Editing a nanobody against a bacterial cupin domain

The target is a bacterial ChrR-like cupin domain-containing protein: MKEGWFVGDFEPTAYRTPAAEVCFKHHAKGEAWATHYHAMATEINLVVRGTMRANGQEFREGDIFVVDPGEVIAPEFLSDCELVVVKVPSLPGDKYPA

The starting binder is a nanobody: EVQLVESGGGLVQPGGSLRLSCAASGVTFSDYGMGWFRQAPGKGREFVATHLDLFGIGRTNYADSVKGRFTISRDNAGNSVYLQMNSLRAEDTAVYYCLFARLTPLPPGEERFYWGQGTQVTVSS

In silico complex, binder last:
Amino acid sequence: MKEGWFVGDFEPTAYRTPAAEVCFKHHAKGEAWATHYHAMATEINLVVRGTMRANGQEFREGDIFVVDPGEVIAPEFLSDCELVVVKVPSLPGDKYPA
Amino acid sequence: EVQLVESGGGLVQPGGSLRLSCAASGVTFSDYGMGWFRQAPGKGREFVATHLDLFGIGRTNYADSVKGRFTISRDNAGNSVYLQMNSLRAEDTAVYYCLFARLTPLPPGEERFYWGQGTQVTVSS
Repeated sequence: MKEGWFVGDFEPTAYRTPAAEVCFKHHAKGEAWATHYHAMATEINLVVRGTMRANGQEFREGDIFVVDPGEVIAPEFLSDCELVVVKVPSLPGDKYPA
Repeated sequence: EVQLVESGGGLVQPGGSLRLSCAASGVTFSDYGMGWFRQAPGKGREFVATHLDLFGIGRTNYADSVKGRFTISRDNAGNSVYLQMNSLRAEDTAVYYCLFARLTPLPPGEERFYWGQGTQVTVSS
């Protein structure tokens, strides 16, 4: 599975569908991320493990936060983190630098 | 052949209004989500608004800079998407592009994203 993505409208995938994309991601404490946004997809993030901050809010294990289309996000990982990310719908290429 | 044609751009004074249209042909309109982007001189393309109708649930989203001033809408019968722009400001000056994004499985020979060629909006005294 490419970069932790295991459901979505792409190959390789465990289940191909245009309805959603799902991935499991690991982020190291202090990992740098480029500011970005999605034009069409709603991104839903579940923090499986760790603590992070996004847009001035802290999120920890079990917390869910939503990134709307067009919302710019710059995550900060305060510890090692594991996330499940769901994007609805699945639109490979719907990610733009901010 | 898929074509997206924007219209409705022009020169307008600050505080004025414009309505942009994007007419689509060669697509099954219900298969796509729709959006508007803009690009000011010397800048990257910037998100403006989206309209998605997924499973009977319509959603719209707007960039913070345009919330309350701009409204996206669609006309299924006319195969068109619109952007109503009110209370225009100098910083709204840009080329405006419509975007169609495929929401259903992609048939051979079709693209996931189609962009229009753009229409110029200039907000100036």

The site consists mostly of target loops. With each chain numbered sequentially, the binder's framework residues Phe37 and Phe47 rest against target Tyr37 and Ala39, while residues from its binding loops CDR2 and CDR3 gather around target Met40. Further along CDR3, Pro105 meets target Pro18, Arg112 forms a salt bridge with target Asp9, and Phe113 lies along target Pro92, Gly93 and Asp94.

All structures and outcomes here are computed predictions, and none comes from an experiment. Each round edits the working design, the best so far, and is compared with it.

Round 1. L52I+R112E ranks far worse than the starting design. Before the edits, binder Leu52 in CDR2 touches target Met40, and binder Arg112 pairs with target Asp9. Glutamate would bring a negative charge up to that aspartate, so repulsion is a plausible cause. However, the variant cannot be placed reliably on the target, and the isoleucine may also contribute. Neither edit is kept.

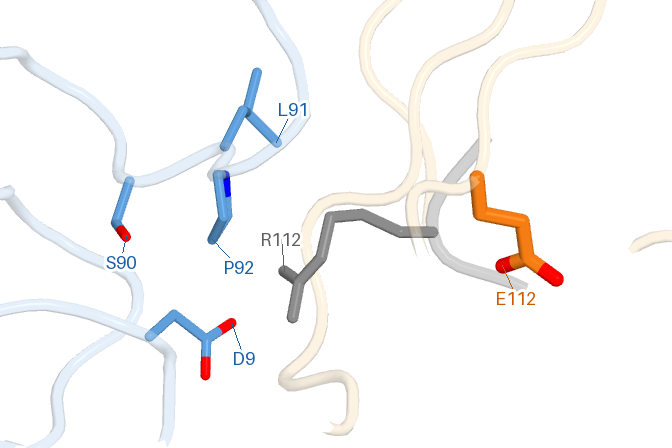
R112E beside target Asp9, Leu91 and Pro92, with the old side chain gray, the new one orange and target residues blue. In every panel, a dashed line is a polar contact in that particular model; a bond that most other predictions lack is treated as absent in the text.

Round 2. T104S+P105L, both in CDR3, is predicted to boost binding and becomes the working design. Binder residue 104 only grazes the target in either form. At binder position 105, proline packs against target Pro18 alone, whereas leucine extends across Asp9, Arg16, Thr17 and Pro18. The backbone of neighbouring binder Leu106 also gains hydrogen bonds to target Asp9 and Arg16. Removing the proline ring may free the loop to settle against this patch, although the two edits are not separated.

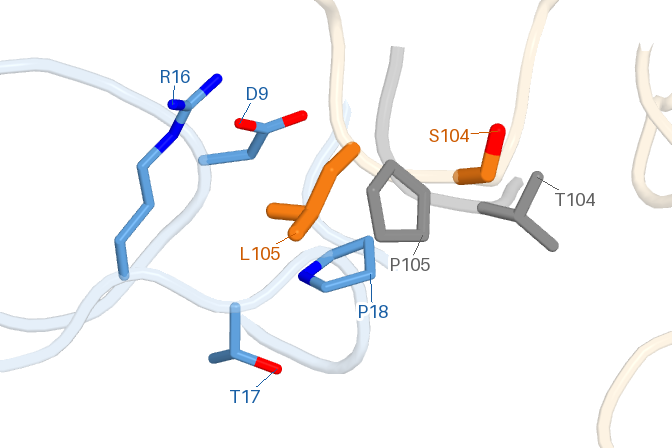
T104S+P105L with target Asp9, Arg16, Thr17 and Pro18.

Round 3. With L52M+L54Y in CDR2, predicted affinity stays about the same. Binder Met52 keeps the leucine's contact with target Met40 and adds Pro89. Binder Tyr54 stays against target Pro89, trades Val88 for Ala19 and hydrogen-bonds to the backbone of Pro18. These new contacts bring no clear net gain, so both leucines remain.

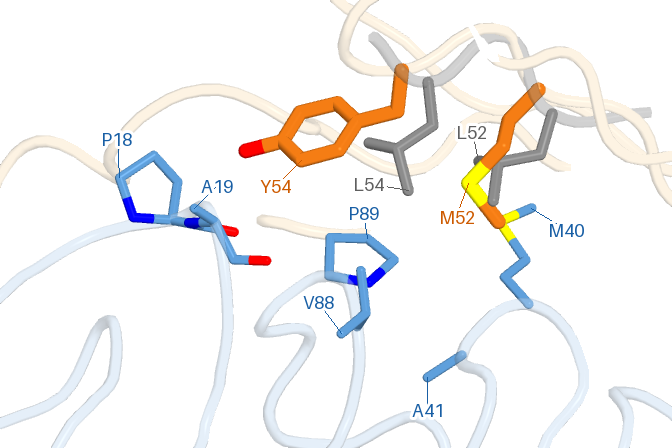
L52M+L54Y among target Pro18, Ala19, Met40, Val88 and Pro89.

Round 4. L105P+P108G makes the modelled interaction weaker and is set aside. The restored binder Pro105 packs only against target Pro18, and binder Leu106 loses its backbone hydrogen bond to target Asp9. Binder residue 108 has no lasting contact before or after. This points to the value of Leu105, though glycine could also loosen CDR3.

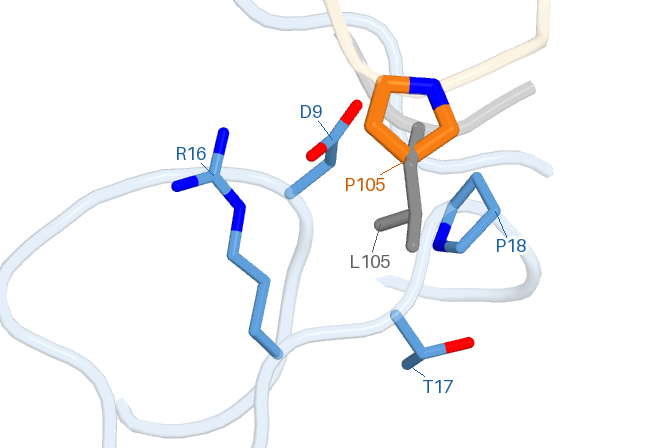
L105P with target Asp9, Arg16, Thr17 and Pro18.

Round 5. Predicted affinity falls sharply with G35M+F113W. In the working design, Gly35 of CDR1 just brushes target Met40, and Phe113 lies against target Pro92, Gly93 and Asp94. Both edits add bulk and might crowd the interface, but there is no dependable model of the new complex to show this. Both are discarded.

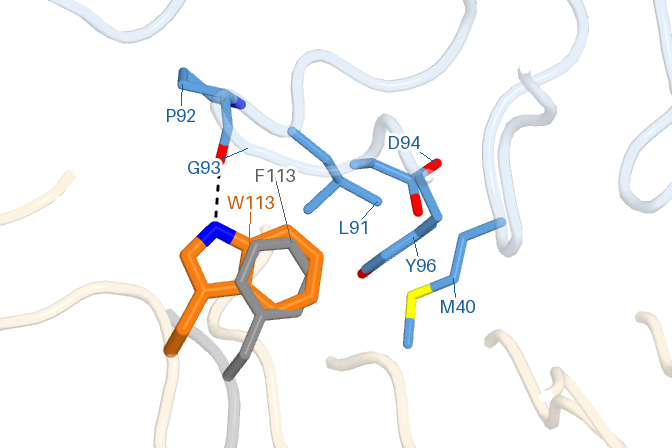
F113W near target Met40, Pro92, Gly93 and Asp94.

Round 6. T50R+R112G is predicted to diminish binding greatly and is dropped. Binder Thr50 in CDR2 sits against target Ala39 and Met40 and hydrogen-bonds to the Ala39 backbone, a setting that may be too tight for arginine. Glycine at binder position 112 removes the side chain that pairs with target Asp9 and leans on Leu91 and Pro92. Either change could explain why the variant finds no convincing position.

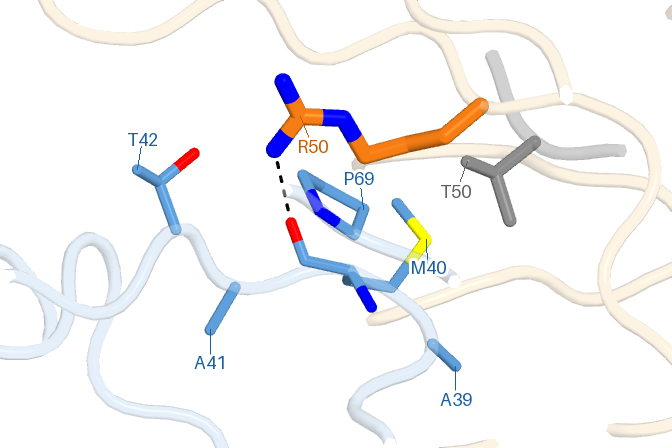
T50R with target Ala39, Met40, Thr42 and Pro69.

Round 7. After L52N+L106R, the modelled interaction gets much weaker, and the working design stands. Asparagine puts a polar amide where binder Leu52 touches the nonpolar target Met40. Binder Leu106 bonds through its backbone, which arginine could also do, but the added positive charge might sit poorly near target Arg16. Both explanations are tentative because the variant's placement is uncertain.

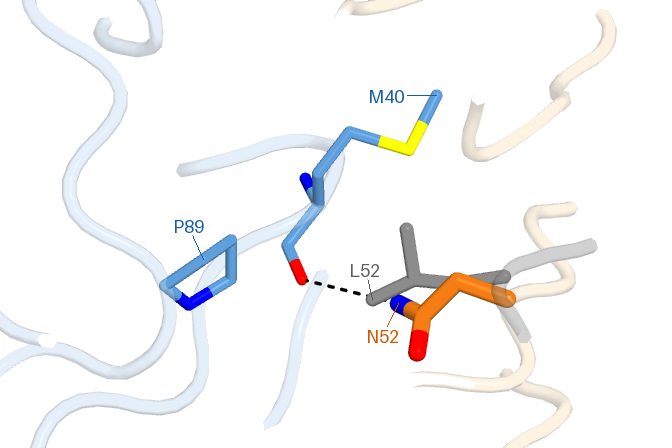
L52N beside target Met40 and Pro89.

Round 8. G35V+L103V ranks better, and both edits are carried forward. Binder Val35 packs against target Ala39 and Met40, where glycine offers almost nothing. In CDR3, Val103 retains the leucine's contact with target Leu91 and adds Pro89. Other binder residues adjust: Arg112 gains a hydrogen bond to the target's Asp9 backbone and Phe113 reaches its Met40, while Phe37 and Thr50 stop packing against target Ala39 and Met40, respectively. Compact nonpolar side chains appear to suit this surface, though neither valine can be credited alone.

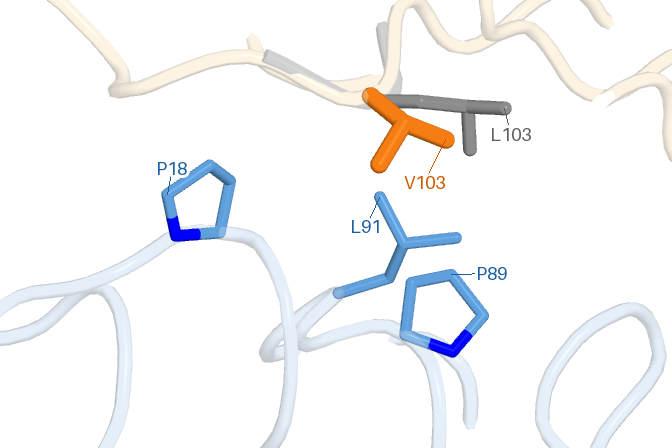
L103V among target Pro18, Pro89 and Leu91.

Round 9. G33H+R112Y brings a large fall in predicted affinity and is rejected. Tyrosine cannot replace the salt bridge from binder Arg112 to target Asp9, and histidine adds a ring in CDR1 where Gly33 only skims target Met40. Lost charge pairing and crowding are both possible, with no trustworthy structure to distinguish them.

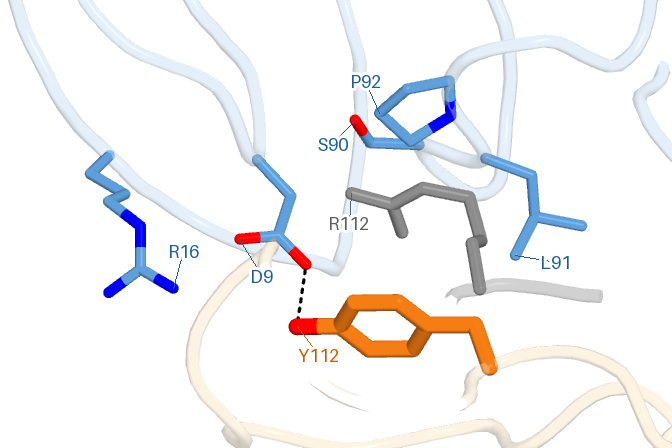
R112Y with target Asp9, Arg16, Leu91 and Pro92.

Round 10. The variant L105T+F113D ranks far worse and is not retained. Threonine offers less nonpolar surface than binder Leu105 to the patch around target Pro18. Aspartate removes the binder's Phe113 ring from target Met40 and the stretch from Leu91 to Asp94, and may repel Asp94. These are inferences from the old contacts, since the new complex is poorly defined.

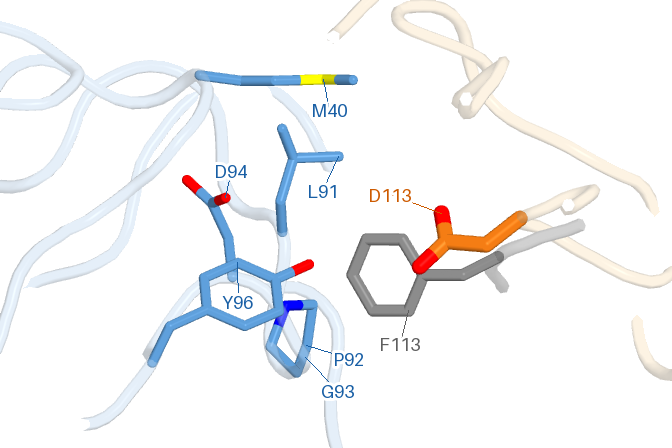
F113D near target Met40, Leu91, Pro92 and Asp94.

Round 11. With L99F+R112L, the modelled interaction becomes far weaker, so both CDR3 edits are left behind. Binder Leu99 already contacts target Met40, and a larger ring may not fit there. Leucine at binder position 112 could supply nonpolar packing, but has no charge to offer target Asp9. No reliable binding arrangement emerges to test either idea.

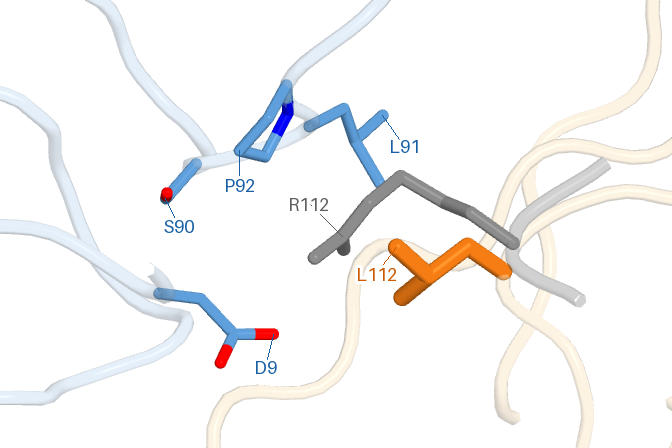
R112L, with the variant laid onto the earlier design's pose, beside target Asp9, Leu91 and Pro92.

Round 12. R59K+S104L is predicted to diminish binding and is not adopted. In CDR2, Arg59 hydrogen-bonds to target Thr42, whereas lysine forms a salt bridge with target Asp68 and touches Pro69. Binder residue 104 remains marginal. Elsewhere in the binder, Asn61 exchanges packing against target Pro69 for a hydrogen bond to its backbone, Arg112 loses its bond to the target's Asp9 backbone, and Phe113 leaves target Met40. These losses may outweigh the new salt bridge.

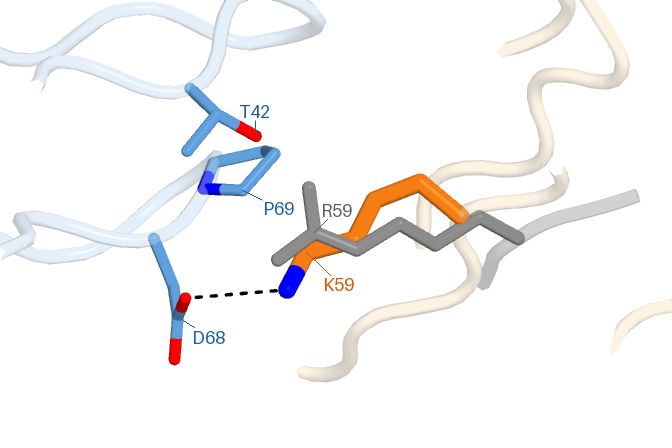
R59K with target Thr42, Asp68 and Pro69.

Round 13. Predicted affinity falls steeply with G33F+S104V, and the working design is unchanged. Binder Gly33 and Ser104 scarcely reach the target, so lost contacts do not explain the result, and the variant has no clear placement. Phenylalanine may need more room than exists near target Met40, or either edit may disturb its loop.

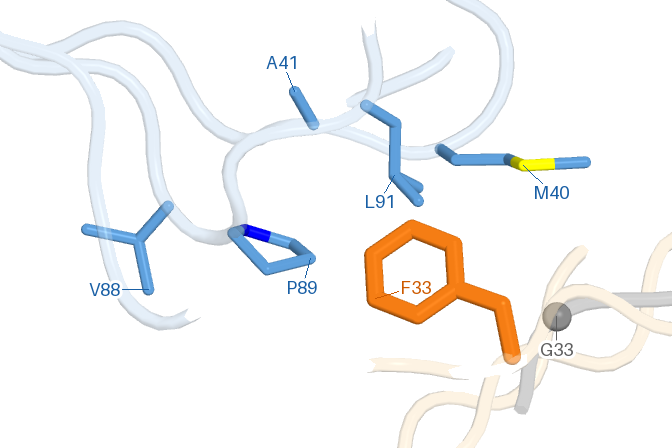
G33F among target Met40, Val88, Pro89 and Leu91.

Round 14. R102A+S104T makes the modelled interaction stronger and becomes the working design. Both CDR3 positions stay at the fringe, 102 near target Leu91 and 104 near target Asp9 and Pro18, so their own contacts do not account for the gain. Between them, binder Val103 now packs against target Pro18, which suggests a small shift of the loop.

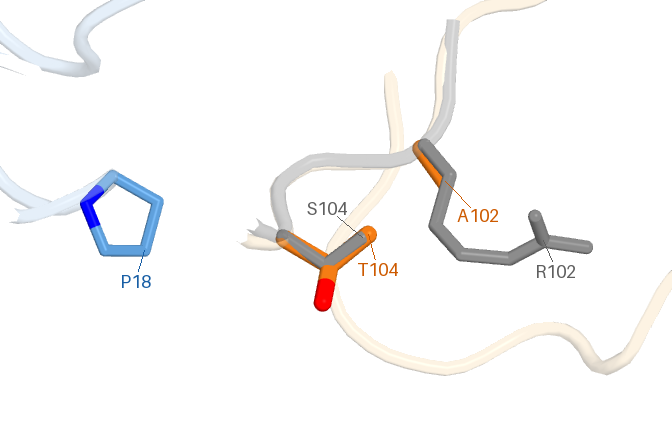
R102A+S104T with target Pro18.

Round 15. F100T+R112L ranks far worse and is discarded. Binder Leu112 preserves the arginine's packing against target Leu91 and Pro92, but the salt bridge to Asp9 disappears, suggesting that packing alone is insufficient here. Binder residue 100 hardly meets target Met40 in either form, although losing its ring could alter how CDR3 is supported.

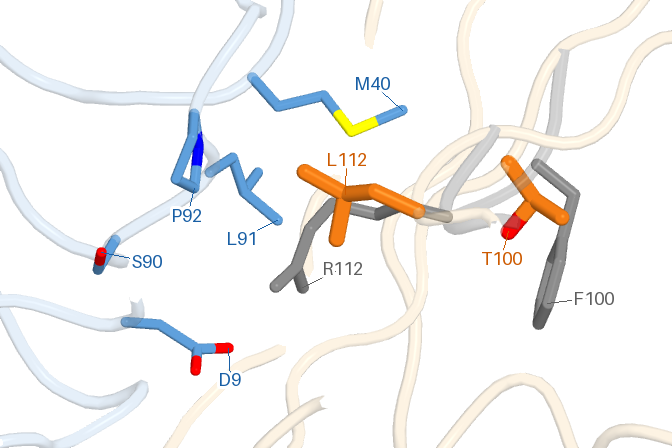
F100T+R112L with target Asp9, Met40, Leu91 and Pro92.

Round 16. L105D+F113I is predicted to diminish binding severely, and neither edit is kept. Aspartate at binder position 105 would replace leucine's broad packing with a negative charge near target Asp9. Isoleucine lacks the flat face that binder Phe113 presents to the target loop from Leu91 to Asp94. With the variant's position unresolved, either may be responsible.

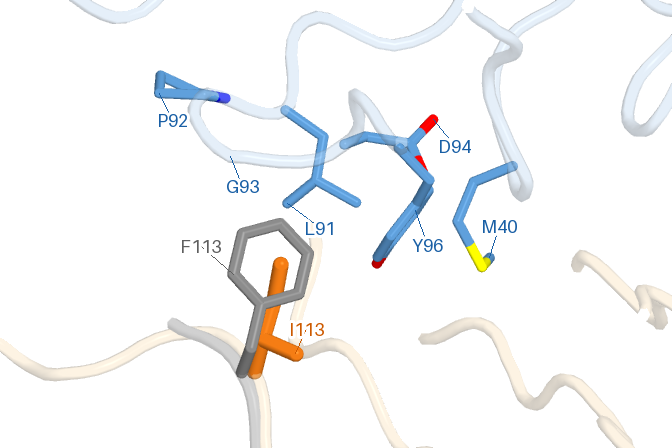
F113I near target Leu91, Pro92, Gly93 and Asp94.

The best design overall comes from round 14. It carries G35V+R102A+L103V+P105L, with position 104 back at its original threonine. It ranks far better than the start, and its interface is predicted with moderate confidence.

Its sequence is: EVQLVESGGGLVQPGGSLRLSCAASGVTFSDYGMVWFRQAPGKGREFVATHLDLFGIGRTNYADSVKGRFTISRDNAGNSVYLQMNSLRAEDTAVYYCLFAAVTLLPPGEERFYWGQGTQVTVSS

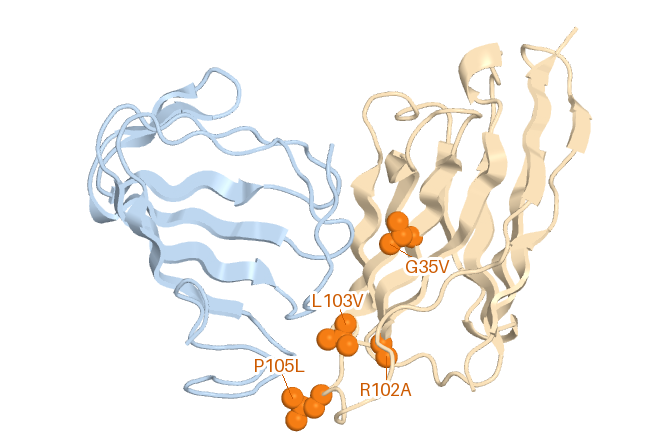
The whole final complex, with the target pale blue, the binder pale orange and side chains that differ from the start as orange spheres.

The predictions favor a largely nonpolar binder surface with a well-placed positive charge. In CDR3, that means leucine at 105 across target Asp9 and Arg16 to Pro18, backbone hydrogen bonds from Leu106, arginine at 112 opposite target Asp9, and phenylalanine at 113 along target Leu91 to Asp94. Small or medium aliphatic side chains suit binder positions 35, 99 and 101 around target Met40, and positions 52, 54 and 103 around target Pro89, though methionine at 52 with tyrosine at 54 is tolerated. The binder's Phe37 and Phe47 supply aromatic packing against target Tyr37, and its Thr50 bonds to the backbone of target Ala39.

The predictions disfavor replacing binder Arg112 or Phe113, putting proline or short polar residues at 105, placing acidic groups near target Asp9 or Asp94, and adding large side chains at binder positions 33, 35, 50 or 99. Because every round pairs two edits, these preferences are inferences, best supported where the same position recurs with different partners.